# Editing a minibinder against a phage gp6-like connector protein

The target is a phage gp6-like head-tail connector protein from Erysipelotrichales.

Target sequence: MDNMAKLTILKNNLQMLNNTNDEYLDSLLEQAESLMKREGIQNDETMDYHMAQIDYAAFLFRKRANLEAPFPDHLRWELNNLLFSQKAR

Starting binder sequence: GEDFAAEVDAIGDDGDVTKADLLRVIRRLMRRRGNAFQKQLLNAFSIVVENTDDPERRRRTHRLLRRAARRGRLTAAQAEAFARELLAILD

A model of the two together, with the target as the first chain:
């Protein structure tokens, strides 16, 4: 999935109707990849990886507005499943 | 609970545990009533079993599945703790 497609999905998840935040959202996608790499998750260019990256970036965006926002359970298990798949091979 | 543990114990001992037997039991357990964390953890077990050919990892995974099954219902923290143990088997 290319970066434009990721950005489009992320904007839809966040219900953004314009391009005002595009540069910031791109930086959150990069942040998400870096944080996933720190957890041992490699970018294997799978759809599961890209969807987890987008969901992580959405969490980072929402957390800015609410510092008390908990890490979502569904995102934790998306990341766990990526780890299991990549390490088992 | 005891129902999950009995299903896991029905698989043969370490010498007889096959990938197919483990996947069959995991899939059967996933169809039964349980909370979302149990189902998420069972899915993680199926990913590991499906993708590993190492008999020692399979035996360790079977033993961990048995322990998780004996717990019955899981909190989010308990399921994550089992997930961390499962990751350690893959190291």
């Amino acid at each position: 999935m290319d970066n434009m497609a990721k950005l489009t999905i992320l904007k839809n998840n966040l219900q953004m109707l314009n391009n005002t935040n595009d540069e910031y959202l791109d930086s959150l996608l990069e942040q998400a990849e870096s944080l996933m790499k720190r957890e041992g998750i490699q970018n294997d260019e799978t759809m599961d990886y890209h969807m987890a990256q987008i969901d992580y970036a959405a969490f980072l965006f929402r957390k800015r507005a609410n510092l008390e926002a908990p890490f979502p359970d569904h995102l934790r298990w998306e990341l766990n499943n990526l780890l299991f798949s990549q390490k088992a091979r | 609970g005891e129902d999950f543990a009995a299903e896991v114990d029905a698989i043969g001992d370490d010498g007889d545990v096959t990938k197919a037997d483990l996947l069959r039991v995991i899939r059967r357990l996933m169809r039964r009533r349980g909370n979302a964390f149990q189902k998420q953890l069972l899915n993680a077990f199926s990913i590991v079993v499906e993708n590993t050919d190492d008999p020692e990892r399979r035996r360790r995974t079977h033993r961990l599945l048995r322990r998780a099954a004996r717990r019955g219902r899981l909190t989010a923290a308990q399921a994550e703790a089992f997930a961390r143990e499962l990751l350690a088997i893959l190291d």

Every structure and binding outcome here is computed rather than measured.

## 1. Q to R at position 40

With arginine replacing glutamine, the variant ranks better than the starting design. In the binder's third helix, Q40 lies against the target's W77 and hydrogen-bonds to it. R40 gives up that bond, stays against the ring and also reaches the target's D73. Its longer side chain may cover the broad tryptophan more effectively. This variant becomes the reference, the best design so far, on which new edits are made and judged.

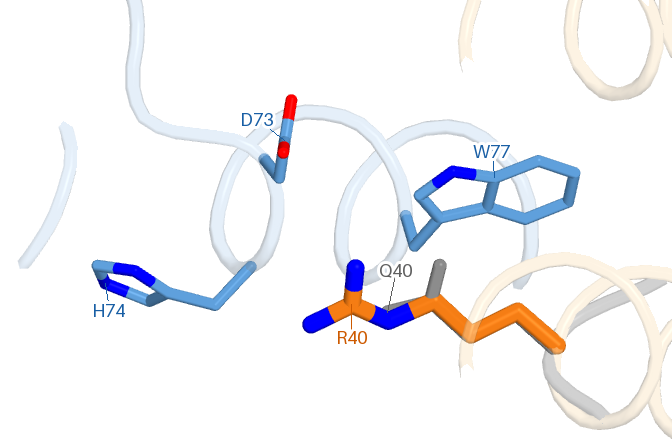
Q to R at position 40, with the old side chain in gray, the new one in orange and target residues D73, H74 and W77 in blue. Each close-up shows one of several predicted models, with close polar atoms joined by dashes; the text goes by what most predictions agree on, which may be fewer bonds.

## 2. A to G at position 44

Trimming alanine to glycine gives a far better predicted binder. A44, a turn further along helix 3, rests on the target's F84, whereas G44 only grazes F84 and N81. The binder's L90 also loses its contact with F84. The likely benefit is room: without the methyl group, the helix may settle more comfortably against the target. The reference now carries both R40 and G44.

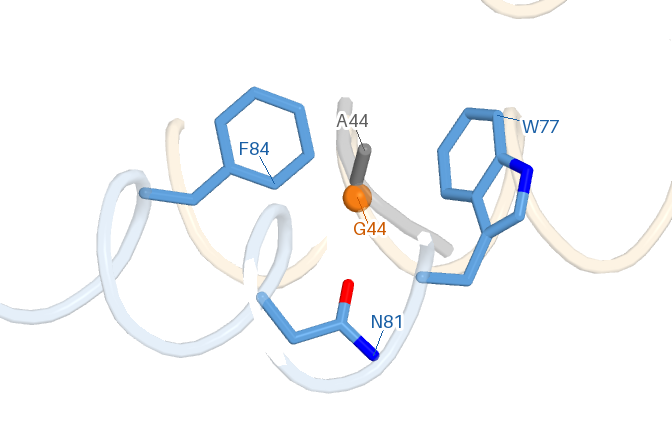
A to G at position 44, beside target residues W77, N81 and F84.

## 3. R to L at position 58

Swapping this arginine for leucine leaves the ranking about the same. Neither side chain makes lasting contact with the target from this spot in helix 4, which probably explains why losing the charge matters so little. The reference keeps R58.

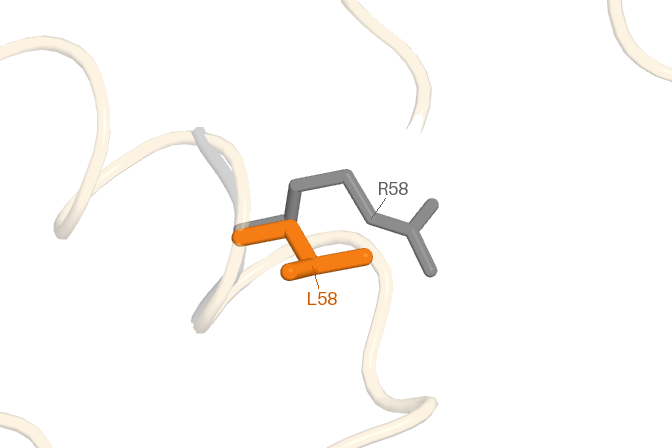
R to L at position 58, with no target residue near enough to draw.

## 4. G to M at position 44

Methionine in place of glycine ranks far worse, and the edit is dropped. G44 skims the target's N81 and F84, but with M44 the binder cannot be placed reliably on the target. Crowding is a plausible cause, though there are no trustworthy new contacts to confirm it.

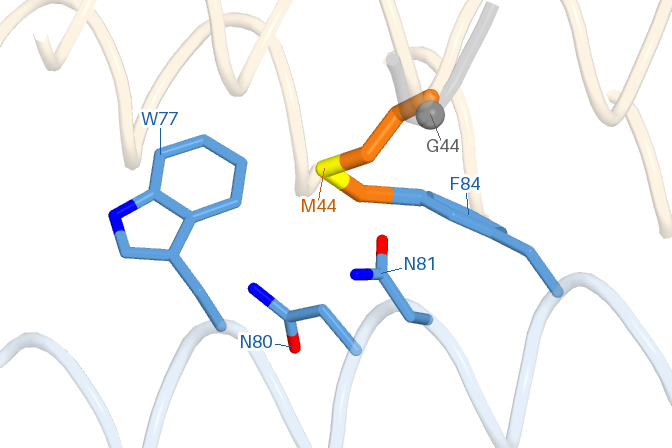
G to M at position 44, with target residues W77, N80, N81 and F84.

## 5. I to S at position 47

Going from isoleucine to serine makes a much poorer predicted binder. From helix 3, I47 nestles against the target's N81, F84 and S85, while S47 merely brushes F84 and S85. The small, polar serine seems unable to replace that hydrophobic packing, so I47 stays.

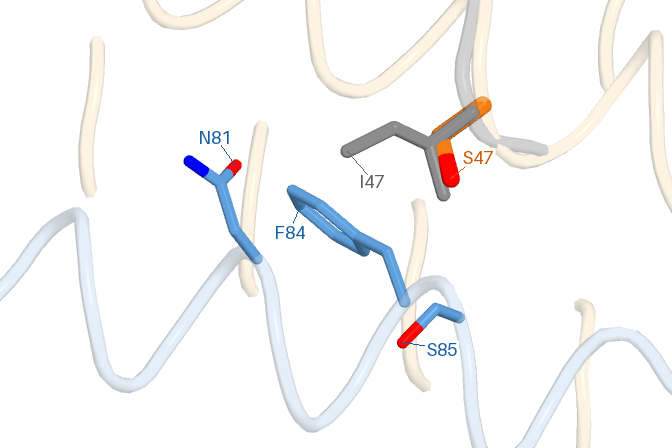
I to S at position 47, near target residues N81, F84 and S85.

## 6. A to F at position 83

The variant with phenylalanine instead of alanine ranks far worse and is set aside. A83, in the binder's fifth helix, sits against the target's W77. The edit leaves no dependable binding arrangement, perhaps because a whole ring cannot fit where a methyl group does.

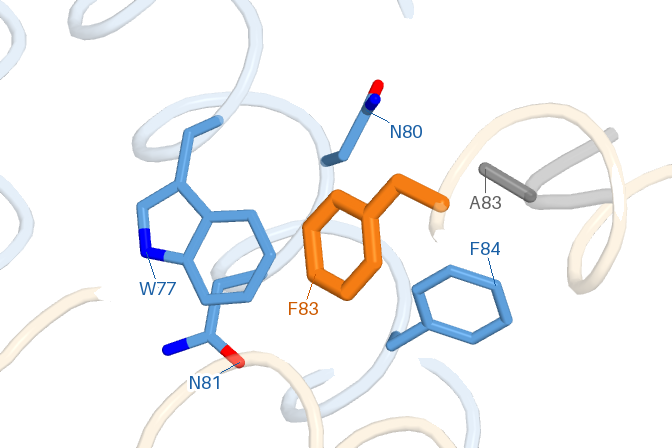
A to F at position 83, with target residues W77, N80, N81 and F84.

## 7. L to Y at position 86

Exchanging leucine for tyrosine yields a far poorer predicted binder. Both reach the target's F84 from helix 5, but contacts disappear elsewhere: the binder's R40, A79 and L90 part from the target's D73, W77 and A88, respectively. This suggests that the larger ring shifts the binder's seating. L86 is retained.

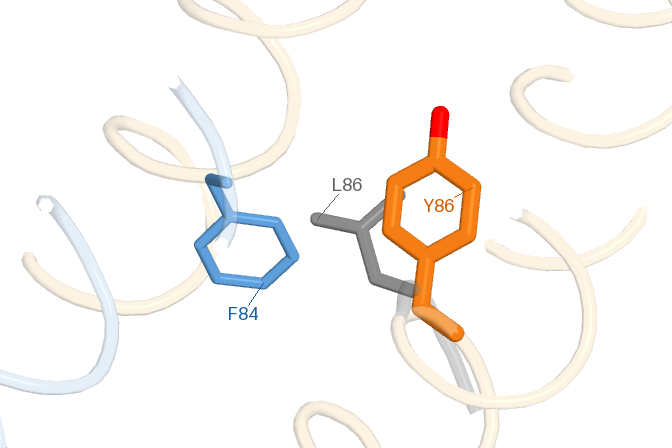
L to Y at position 86, next to the target's F84.

## 8. R to Q at position 84

Glutamine ranks about level with arginine here. The binder's R84, in helix 5, hydrogen-bonds to the target's N80, while Q84 has no persistent partner on the target. That bond appears dispensable, and the reference is unchanged.

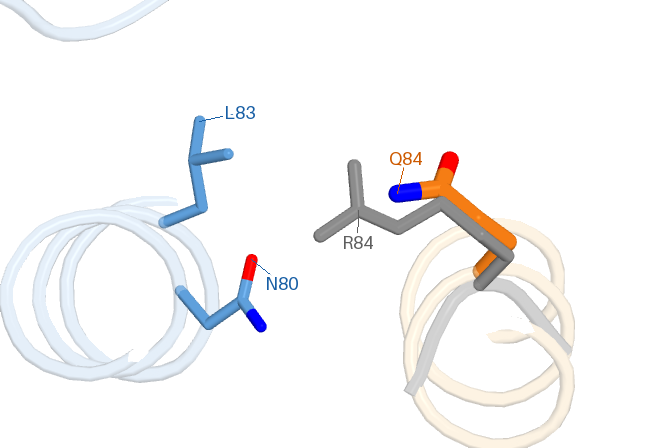
R to Q at position 84, with target residues N80 and L83.

## 9. R to T at position 40

When threonine replaces arginine, the design ranks much worse. T40 still touches the target's W77 but lacks R40's contact with D73. Short and branched near the backbone, threonine probably covers the tryptophan less well, and it is generally less suited to a helix. R40 remains.

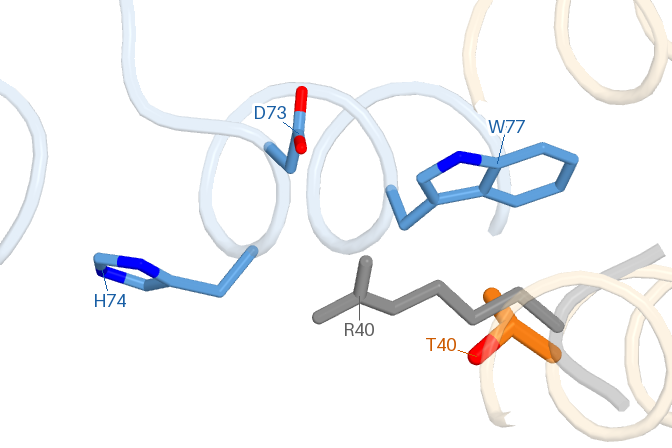
R to T at position 40, beside target residues D73, H74 and W77.

## 10. A to G at position 79

Cutting this alanine back to glycine makes little difference to the ranking. A79 leans on the target's W77 from helix 5, and G79 makes only glancing contact. The methyl group seems to contribute little, though the reference keeps it.

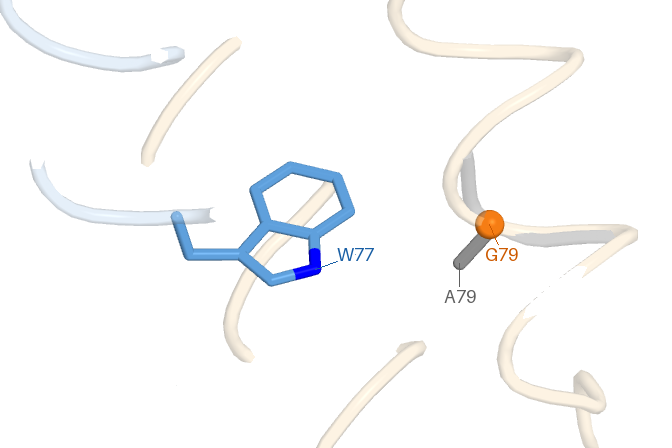
A to G at position 79, near the target's W77.

## 11. A to S at position 83

With serine for alanine, the variant is a poorer predicted binder and is not kept. Both residues sit against the target's W77, so the contacts alone do not explain the drop. One possibility is that a polar hydroxyl is costly to bury beside the ring.

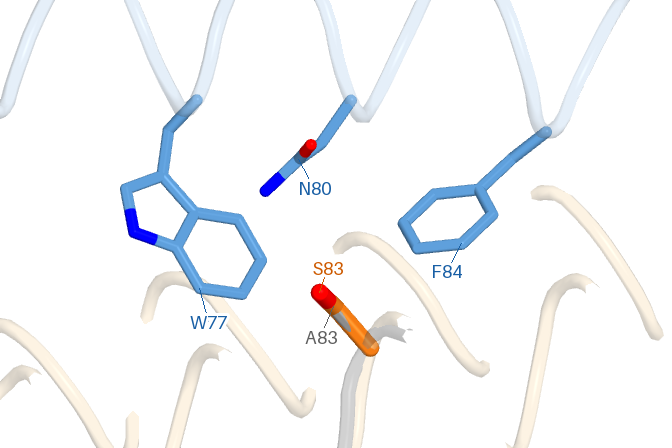
A to S at position 83, with target residues W77, N80 and F84.

## 12. G to F at position 44

Putting phenylalanine in place of glycine ranks far worse. The light touch of G44 on the target's N81 and F84 gives way to a complex too uncertain to interpret. As with methionine, the side chain is probably too large for the space, and G44 stays.

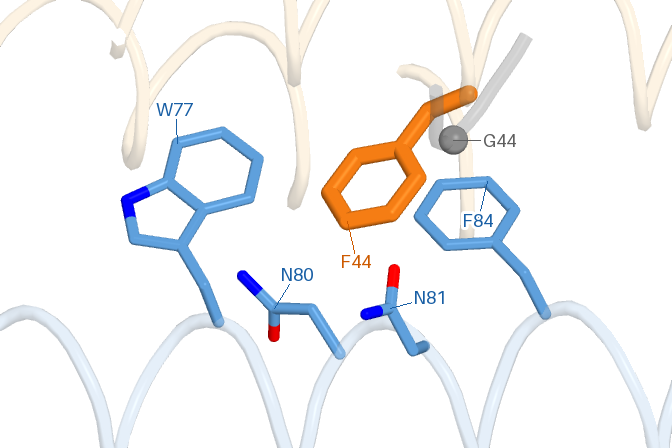
G to F at position 44, near target residues W77, N80, N81 and F84.

## 13. A to W at position 79

A much poorer predicted binder results from changing alanine to tryptophan. A79 fits against the target's W77, but the W79 variant finds no convincing position on the target. Since glycine is tolerated here, excess bulk is the likely problem. The edit is discarded.

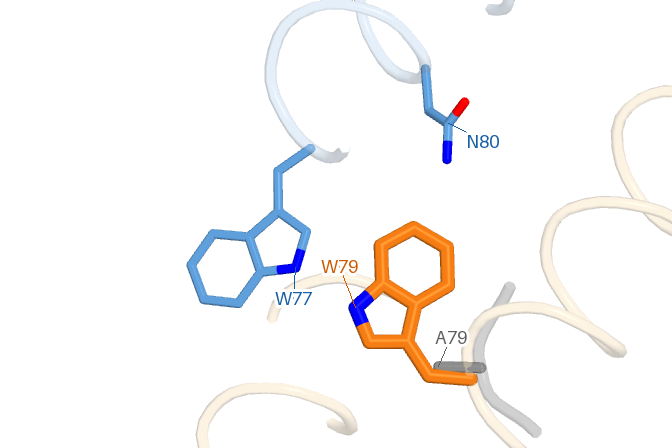
A to W at position 79, with target residues W77 and N80.

## 14. R to K at position 40

Lysine and arginine rank about equally. K40 keeps the contact with the target's W77 and loses the one with D73. Threonine loses that contact too and fares far worse, so side-chain length and shape seem to matter more than touching D73. The reference retains R40.

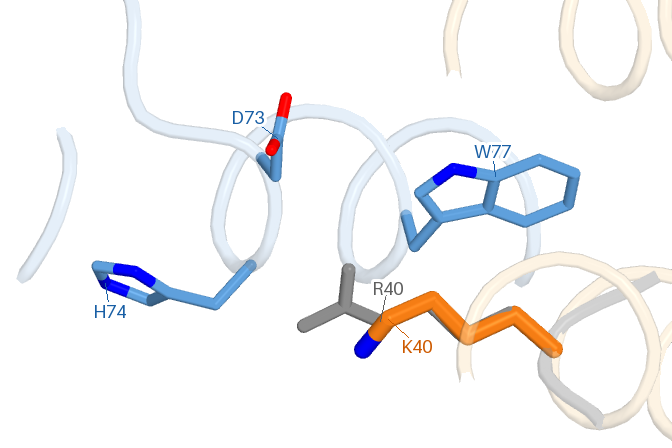
R to K at position 40, near target residues D73, H74 and W77.

## 15. E to W at position 80

Replacing glutamate with tryptophan ranks worse. E80, in helix 5, lies against the target's R76 and hydrogen-bonds to its N80. Tryptophan touches both without that bond, and the binder's R84 loses its own bond to N80. The binder's L90 regains contact with the target's F84, but that apparently cannot offset losing the polar bonds and the negative charge near R76. E80 stays.

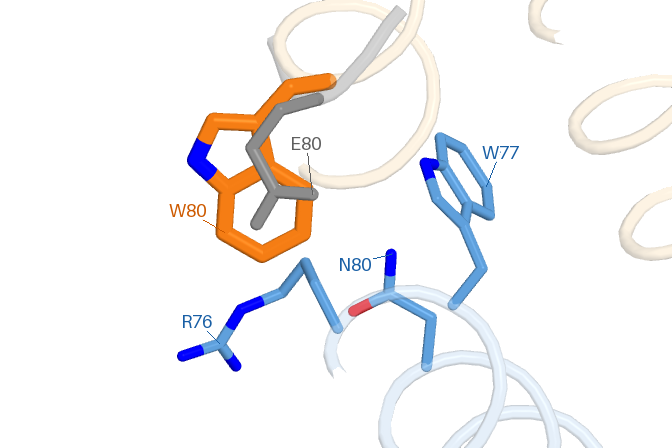
E to W at position 80, beside target residues R76, W77 and N80.

## 16. G to L at position 44

Leucine instead of glycine makes a far poorer predicted binder, so G44 is kept. Where glycine hardly meets the target, L44 presses on its W77, N80, N81 and F84. The binder's N43 gains a hydrogen bond to the target's N81, and its L87 and L90 pick up the target's K87 and F84, respectively, while its R84 loses the bond to N80. Added contacts need not mean a better fit: leucine may act as a wedge between the helices.

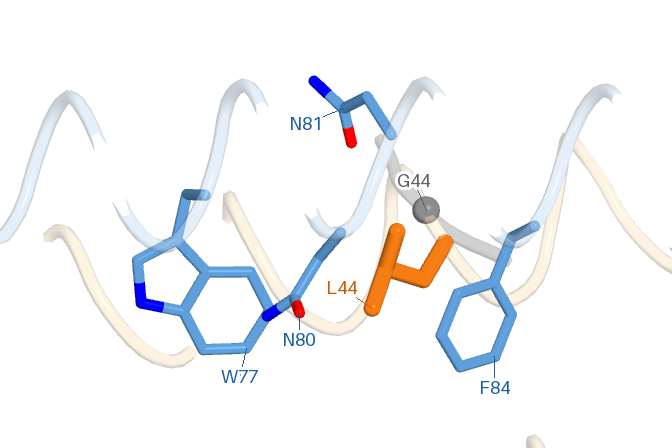
G to L at position 44, with target residues W77, N80, N81 and F84.

## 17. R to M at position 40

The ranking holds roughly steady when methionine replaces arginine. M40 rests on the target's W77 without R40's contact with D73. Because methionine is uncharged, a long, flexible side chain appears to matter more here than positive charge. The reference is unchanged.

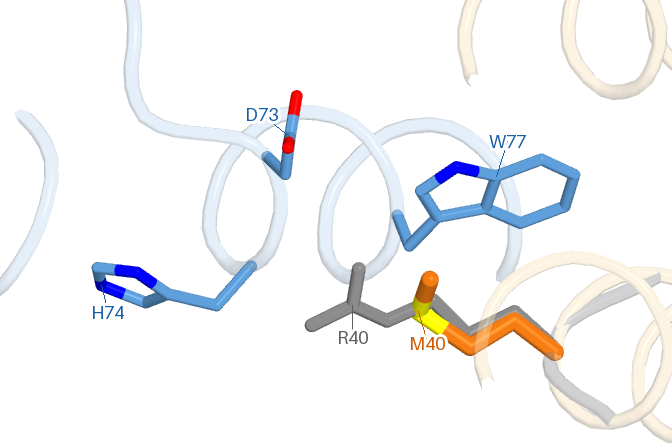
R to M at position 40, with target residues D73, H74 and W77.

## What this target wants from a binder

The best design overall is variant 2, combining Q to R at position 40 with A to G at position 44. It ranks far better than the start, and its interface is predicted with confidence.

Final binder sequence: GEDFAAEVDAIGDDGDVTKADLLRVIRRLMRRRGNAFQKRLLNGFSIVVENTDDPERRRRTHRLLRRAARRGRLTAAQAEAFARELLAILD

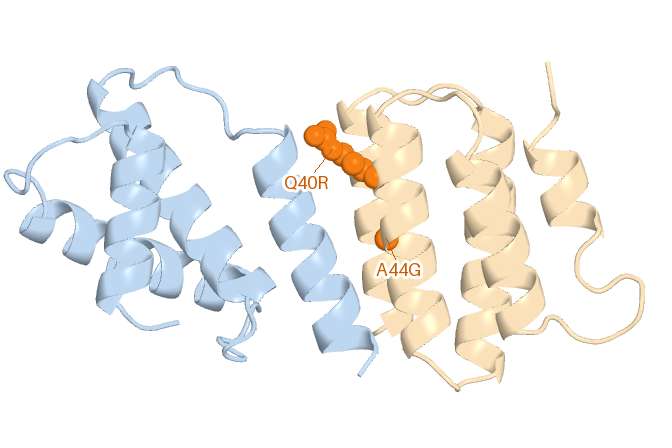
The final complex, with the target in pale blue, the binder in pale orange and side chains that differ from the start as orange spheres.

The predictions favor a binder whose third and fifth helices fit closely around the target's W77 and F84. Near W77, they prefer a long, flexible side chain at binder position 40, whether arginine, lysine or methionine. Near F84, they prefer the binder's hydrophobic I47 and L86 over serine and tyrosine, respectively.

Small residues appear just as important: glycine at binder position 44, alanine or glycine at 79, and alanine at 83. Among the polar contacts, the binder's E80 is favored over tryptophan beside the target's R76 and N80, while the hydrogen bond from the binder's R84 looks optional. Other modelled contacts, including the salt bridge from the binder's D91 to the target's K87, remain untested by direct edits.

Above all, the predictions argue against bulk at binder positions 44, 79 and 83, and against short polar replacements at 40 and 47.